The target was a chalcone isomerase domain-containing protein from Crenobacter.

Target sequence: MSAKFNSLVLSACLALMAGLAHALPPALAQTPALEVLGKGTMRWFGLKLYDAALFTPAGAPWQAGAPYALELRYARAFEGEALARSSGDEIARQGVPQAEIERYVELLRGVFPDVAAGDVIVGARRADGGASFWHNGRPVGRIDDPVFARRFFGIWLAPTTREPALRRALTKEGR

Starting minibinder sequence: SKEEKKKLFFEFQKKLEKAMDENPYKEPDYDLTYEVFVEMGLSEEEIDEMVEFIAEHKEELEEELEELEQ

Backbone model:
């Protein structure tokens, strides 16, 4: 008789875990709390690469100079090297000199792990302007350069993004 | 027609997804997308038309994919 009881308990736990899918690492606890402002999906030729969620203080409109967090839930595996190189390519589109791109890619190589499908990377802009990173809730690095942080999060959030529909979904801004 | 190209896109997307699942660390690239279209029986001219169609209708196609995934 106990097997049927356990099945009902498991179903209830799955529903609660789905509600926690957007929980940030505890180290990002603050007042007001970072809450979801917007969500979107990154695709390439229809192929889903990741789901993204932007968290802002109390879910307020995004401000580049405020603390915020971007959660990426990967639908596919990627090598950390590929993530760092791709980030460098996207930052370069902002008109950043090649020597700085090379330095940023090296910093990101020290931060990005290999990811598997279902893995979560959280990047946060801190109040001091720097960036902090987590992989599946574990801290994987800090980069204190605020110019880097602005340019890195600009991949998704700057008007120059290659993905304006994703930017609109994340920021919820009707321009 | 637009409806025929949308049907081809959804077939293409399913095959592309399967191919990527079989190679979990492979970065998506144009060579793979081309191979999938060839396996579907498209000529080079038809592949060019599909690539243009997908680019032109990107947001609409992505919205429809998200509806199907829910």
């Amino acid at each position: 008789m106990s097997a049927k009881f356990n099945s009902l308990v498991l179903s209830a736990c799955l529903a609660l875990m789905a509600g926690l899918a957007h929980a940030l690492p505890p180290a990002l606890a603050q007042t007001p709390a970072l809450e979801v402002l917007g969500k979107g999906t990154m695709r390439w030729f229809g192929l889903k690469l990741y789901d993204a969620a932007l968290f802002t203080p109390a879910g307020a409109p995004w401000q580049a100079g405020a603390p915020y967090a971007l959660e990426l839930r990967y639908a596919r595996a990627f090598e950390g090297e590929a993530l760092a190189r791709s980030s460098g390519d996207e930052i370069a589109r902002q008109g950043v000199p090649q020597a700085e791109i090379e330095r940023y890619v090296e910093l990101l190589r020290g931060v990005f792990p290999d990811v598997a499908a279902g893995d979560v990377i959280v990047g946060a802009r801190r109040a001091d302007g720097g960036a902090s990173f987590w992989h599946n809730g574990r801290p994987v690095g800090r980069i204190d350069d605020p110019v880097f942080a602005r340019r890195f999060f600009g991949i998704w959030l700057a008007p120059t993004t290659r993905e304006p529909a994703l930017r609109r979904a994340l920021t919820k801004e009707g321009r | 027609s637009k409806e025929e190209k949308k049907k081809l896109f959804f077939e293409f997307q399913k095959k592309l997804e399967k191919a990527m699942d079989e190679n979990p660390y492979k970065e998506p690239d144009y060579d793979l997308t081309y191979e999938v279209f060839v396996e579907m029986g498209l000529s080079e001219e038809e592949i060019d038309e599909m690539v243009e169609f997908i680019a032109e209708h990107k947001e609409e196609l992505e919205e429809e994919l998200e509806e199907l995934e829910q």

All structures and binding changes described here were computed predictions, not laboratory measurements.

## Trial 1: position 13

Introducing glutamine 13 to histidine left the starting design's predicted grip on the target essentially unchanged. Both side chains rested against the target's Gly46 from the binder's first helix, so the ring found no new partner. Small contact shifts elsewhere made no evident net difference, and the starting design remained the template for the next mutation.

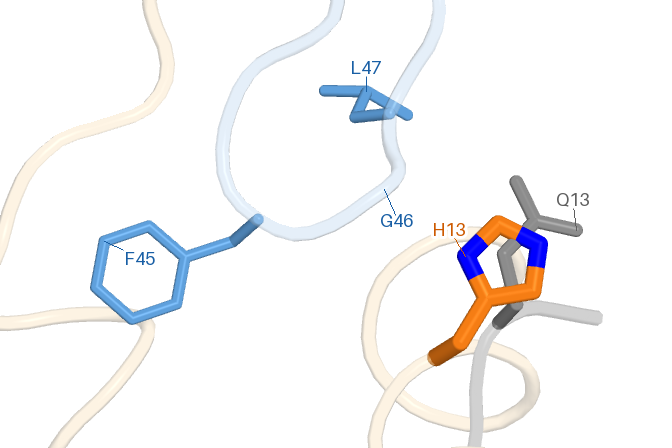
Glutamine 13 to histidine near target Phe45, Gly46 and Leu47, with the old side chain gray, the new one orange and target residues blue. In every panel, a dashed line is a polar contact in that particular model; a bond that most other predictions lack is treated as absent in the text.

## Trial 2: position 33

For threonine 33 to valine, predicted binding was higher. This second-helix position lay against the target's Trp44 and Phe45 before and after. Valine has nearly the shape of threonine, with a methyl in place of the hydroxyl, and probably suited those aromatic rings by presenting a wholly nonpolar surface. Among other shifts, binder Lys58 gained a hydrogen bond to the backbone of target Arg43. This variant became the template.

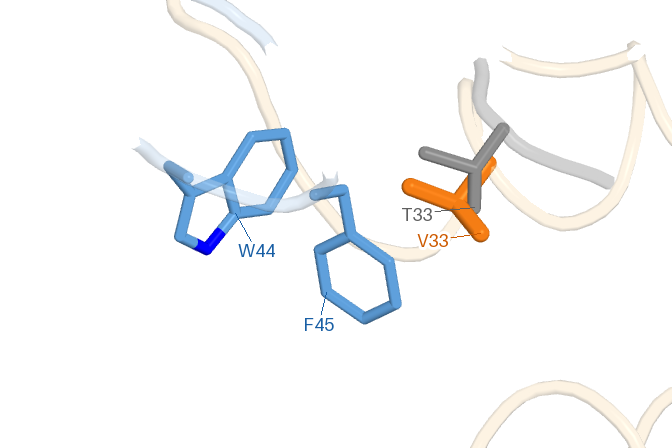
Threonine 33 to valine beside target Trp44 and Phe45.

## Trial 3: positions 13 and 21

Glutamine 13 to methionine with aspartate 21 to glutamate gave a large predicted loss of affinity. In the template's first helix, Gln13 hydrogen-bonded to the backbone of target Gly46, and Asp21 formed a salt bridge with target Arg76. Methionine cannot replace that hydrogen bond, and glutamate carries its charge farther out. However, the variant could not be placed reliably on the target, so the cause stayed uncertain. The template was kept.

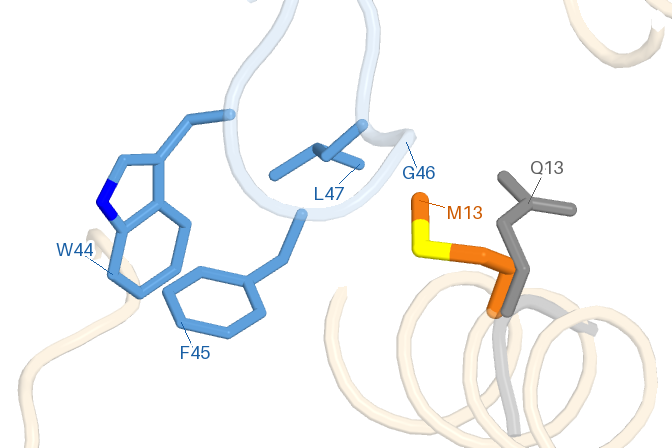
Glutamine 13 to methionine, with the variant overlaid on the template's pose near target Trp44, Phe45, Gly46 and Leu47.

## Trial 4: positions 27 and 58

With glutamate 27 to aspartate and lysine 58 to glutamate, modelled binding trailed that of the template. Shortening binder loop residue 27 removed its contact with target Ala82 and its salt bridge to target Arg85. In the third helix, residue 58 lost its bonds to the target's Arg43 backbone and Glu163, and now set a negative charge beside that glutamate. Either mutation could have hurt, and neither was retained.

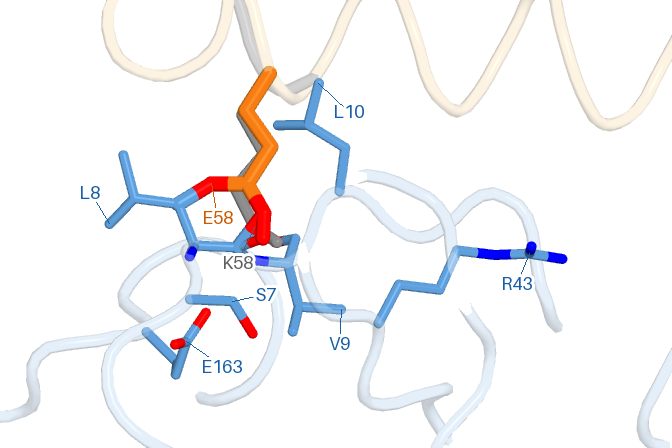
Lysine 58 to glutamate near target Arg43 and Glu163, with the old binder overlaid on the new pose.

## Trial 5: position 66

Glutamate 66 to histidine moved predicted binding in no clear direction. The third-helix glutamate only grazed the target's Thr41 and Arg43, and histidine only brushed Arg43. Little was apparently lost or gained, and the template stood.

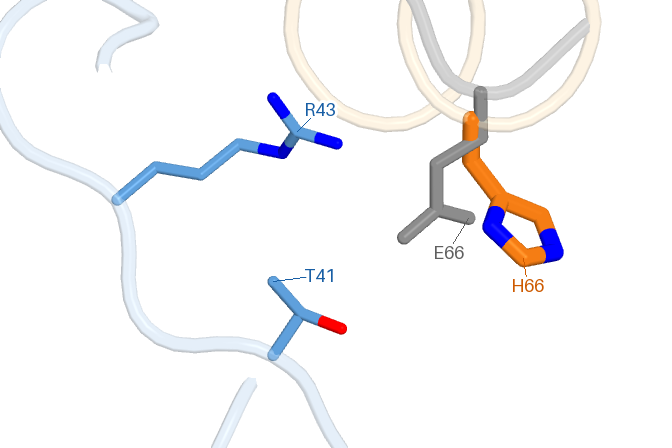
Glutamate 66 to histidine near target Thr41 and Arg43.

## Trial 6: positions 62 and 65

The variant with glutamate 62 to glutamine and leucine 65 to serine was predicted to bind worse. In the third helix, Gln62 still lay against target Arg43 but offered it no opposite charge. Leu65 had covered the target's Arg43 and Gly46, which the small, polar serine scarcely reached. Weaker attraction and looser packing were both plausible causes, and the pair was dropped.

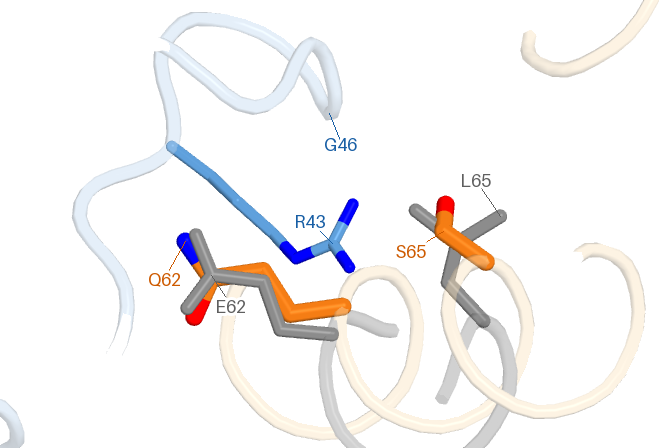
Leucine 65 to serine and glutamate 62 to glutamine beside target Arg43 and Gly46.

## Trial 7: positions 21 and 33

Grafting aspartate 21 to glutamate and valine 33 to phenylalanine onto the template loosened its predicted grip. Binder residue 21 lost its salt bridge with target Arg76 despite keeping its charge, suggesting that length mattered. Phe33 still met the target's Trp44 and Phe45, but its bulk may have shifted the fit, as several other contacts rearranged. Neither mutation was kept.

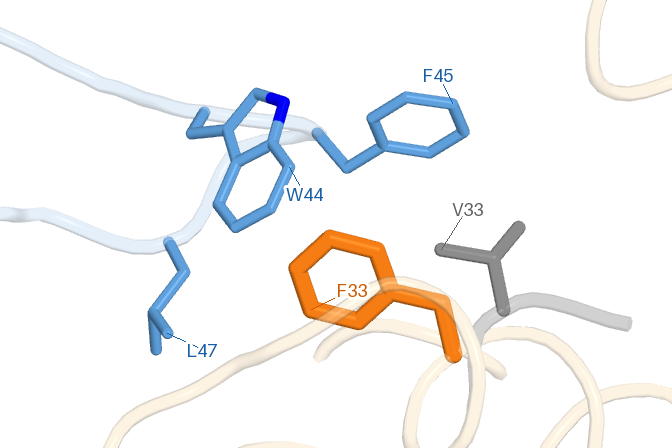
Valine 33 to phenylalanine near target Trp44, Phe45 and Leu47.

## Trial 8: position 58

For lysine 58 to glutamate alone, computed binding was lower. The hydrogen bond to the backbone of target Arg43 disappeared again, and the salt bridge with target Glu163 gave way to two neighbouring negative charges. The reversal was therefore unfavorable even without the mutation at position 27, probably because it exchanged attraction for repulsion. The template kept its lysine.

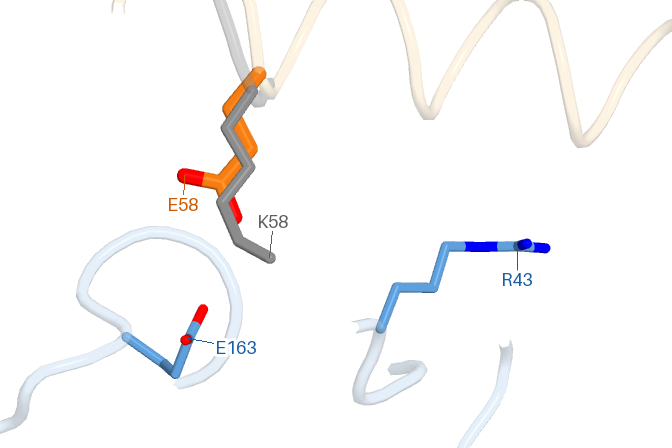
Lysine 58 to glutamate beside target Arg43 and Glu163.

## Trial 9: positions 12 and 66

The predicted outcome of phenylalanine 12 to valine with glutamate 66 to arginine was a loss of affinity. Phe12, in the binder's first helix, had leaned on target Phe45, whereas the shorter valine made no lasting contact. Arg66 also found no steady partner, and its charge was a poor match for nearby target Arg43. The lost aromatic packing was a likely contributor, though it was not tested alone. Both mutations were discarded.

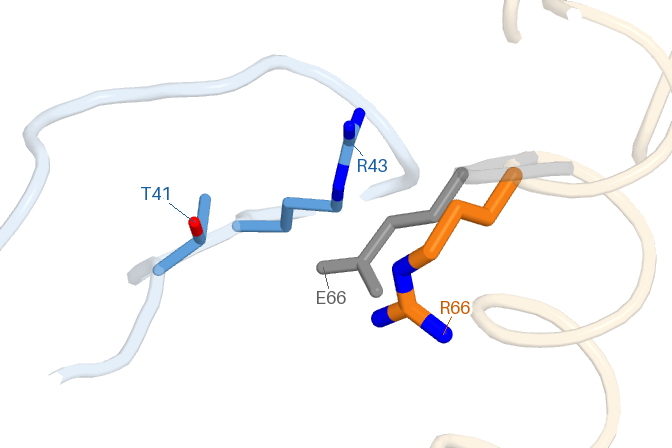
Glutamate 66 to arginine near target Thr41 and Arg43.

## Trial 10: positions 16 and 29

With leucine 16 to phenylalanine and aspartate 29 to asparagine, predicted binding surpassed that of the template. From the first helix, Leu16 had only skimmed the target's Trp44, Phe45 and Leu47, while the larger ring settled against all three. Binder loop residue 29 stayed at the fringe of target Trp44. The binder's Pro28 and Tyr30 also gained packing on this patch, although Gln13 lost its hydrogen bond. Fuller hydrophobic contact seemed the likeliest explanation, but the two mutations were not separated. Both entered the template.

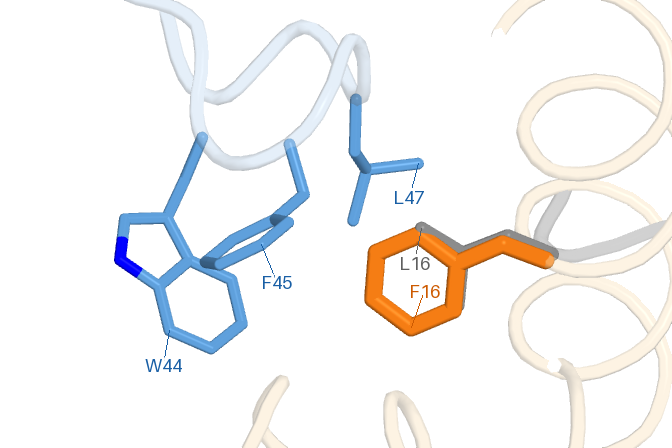
Leucine 16 to phenylalanine beside target Trp44, Phe45 and Leu47.

## Trial 11: position 30

Tyrosine 30 to lysine sent computed binding neither clearly up nor down. The second-helix tyrosine had touched the target's Trp44 and Phe45, and lysine kept only Trp44. Its long chain and positive charge can both suit an aromatic ring, which may have offset the lost contact. The template retained tyrosine.

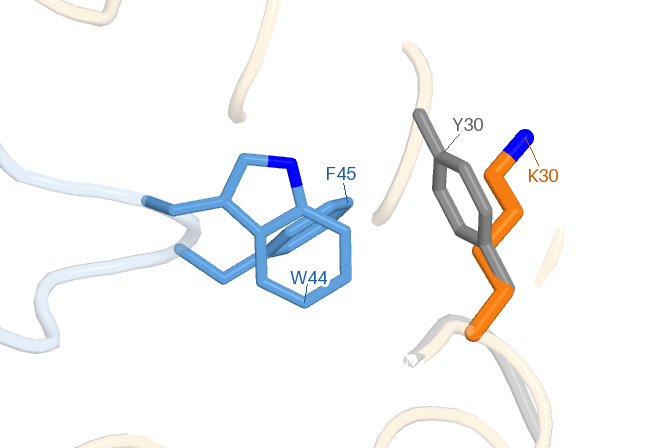
Tyrosine 30 to lysine near target Trp44 and Phe45.

## Trial 12: positions 58 and 62

The variant with lysine 58 to glycine and glutamate 62 to arginine was predicted to bind far worse. Glycine gave up the links to the target's Glu163 and Arg43 backbone, and may also have destabilized the third helix. Binder Arg62 still lay against target Arg43, but now brought a like charge to it. The pair was rejected.

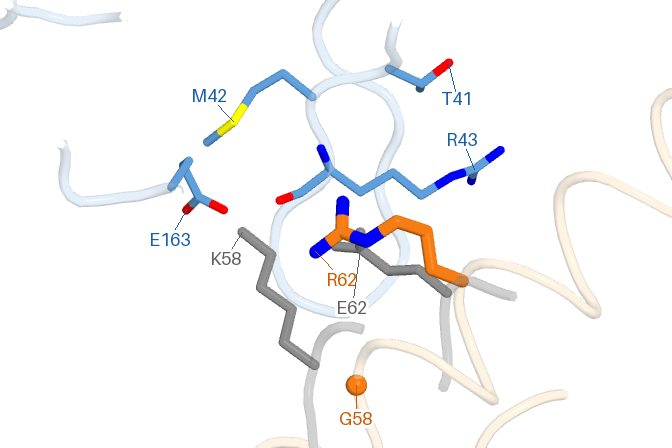
Glutamate 62 to arginine and lysine 58 to glycine near target Arg43 and Glu163.

## Trial 13: positions 27 and 54

Adding glutamate 27 to aspartate and isoleucine 54 to arginine weakened the template's modelled grip. Binder Glu27 had reached the target's Phe78, Ala82 and Glu79 backbone, while aspartate managed only glancing contact. In the third helix, Arg54 still met target Phe45 but put a charge in a hydrophobic setting, and nearby binder Lys58 lost its hydrogen bond. Either site could have been responsible, and the template was unchanged.

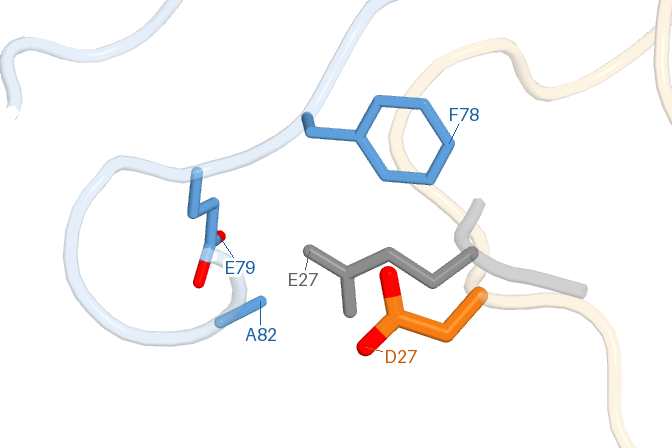
Glutamate 27 to aspartate near target Phe78, Glu79 and Ala82.

## Trial 14: positions 27 and 66

For glutamate 27 to aspartate with glutamate 66 to leucine, expected binding was lower. Binder Asp27 again lost the packing on target Phe78 and Ala82 and the backbone hydrogen bond, and binder Tyr25 slipped off target Ala77. Leu66 was as marginal at target Arg43 as the glutamate had been. The contacts pointed to the shortened loop residue, although removing the charge at 66 may also have counted. Neither mutation was carried forward.

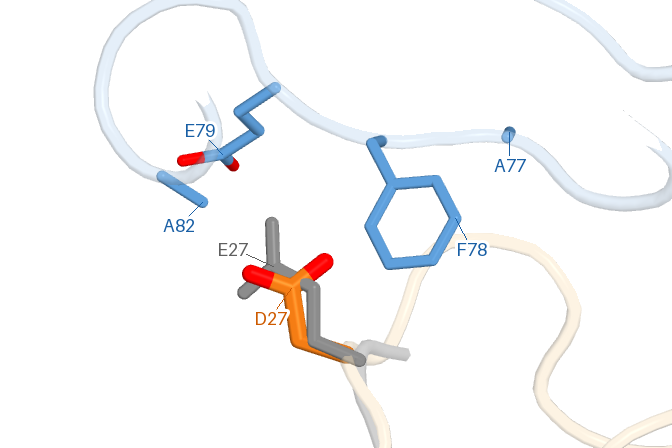
Glutamate 27 to aspartate near target Ala77, Phe78, Glu79 and Ala82.

## Trial 15: positions 12 and 25

Phenylalanine 12 to alanine with tyrosine 25 to aspartate produced a large predicted loss of affinity. The binder's Phe12 had rested on target Phe45, and its loop residue Tyr25 on target Ala77. Both replacements hardly reached those partners. Binder Phe37 picked up a contact with target Phe45, but this apparently could not compensate for removing rings from two parts of the interface. The template was kept.

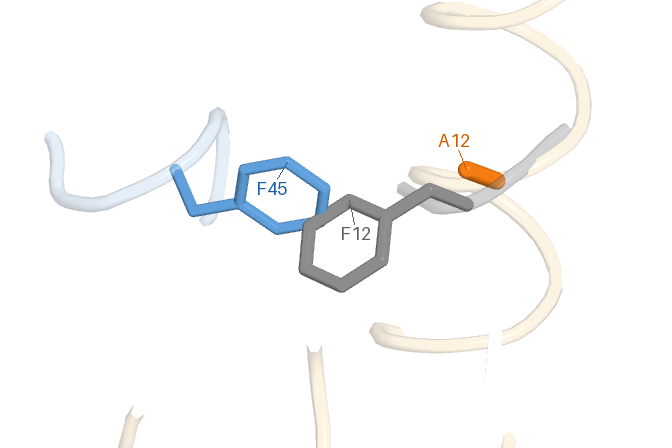
Phenylalanine 12 to alanine beside target Phe45.

## Trial 16: positions 62 and 66

With glutamate 62 to aspartate and glutamate 66 to aspartate, predicted binding exceeded that of the template. Binder Asp62 stayed against target Arg43, and Asp66 formed a salt bridge with that arginine, which Glu66 had only grazed. Net charge was unchanged, so the gain probably came from better placement of the shorter acids, though their separate shares were unknown. Both mutations were kept.

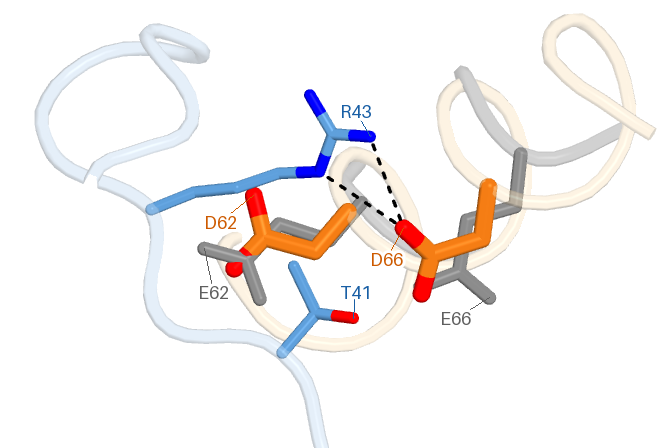
Glutamate 66 to aspartate and glutamate 62 to aspartate near target Thr41 and Arg43.

## The final design

The best design carried leucine 16 to phenylalanine, aspartate 29 to asparagine, threonine 33 to valine, glutamate 62 to aspartate and glutamate 66 to aspartate. It was predicted to bind far better than the starting design, and its interface was modelled with confidence.

Final sequence: SKEEKKKLFFEFQKKFEKAMDENPYKEPNYDLVYEVFVEMGLSEEEIDEMVEFIAEHKEELDEELDELEQ

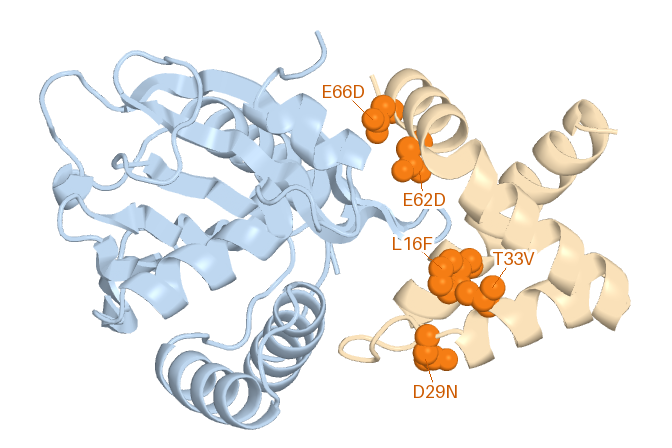
The whole final complex, with the target pale blue, the binder pale orange and side chains that differ from the start as orange spheres.

## What the predictions favored

The predictions favored a close hydrophobic fit around the target's Trp44, Phe45 and Leu47. The binder supplied it through aromatic rings at 12 and 16 and a compact valine at 33, supported by Pro28, Val51 and Ile54. Nearby, position 13 tolerated histidine and position 30 tolerated lysine.

Around that patch, they favored complementary charges of suitable reach. The binder's Asp62, Asp66 and Glu69 gathered around target Arg43, and binder Lys58 paired with target Glu163. The binder's Asp21, Glu27 and Glu59 met the target's Arg76, Arg85 and Arg168, respectively. The two acids did not appear interchangeable: every variant with glutamate at 21 or aspartate at 27 was predicted to bind worse, although each carried a second mutation.

The clearest thing to avoid was glutamate at binder position 58, which lowered predicted binding by itself. Paired mutations also argued, less directly, against shrinking the binder's Phe12, Tyr25 or Leu65, enlarging Val33, charging position 54, or placing arginine at 62 or 66 opposite the target's Arg43.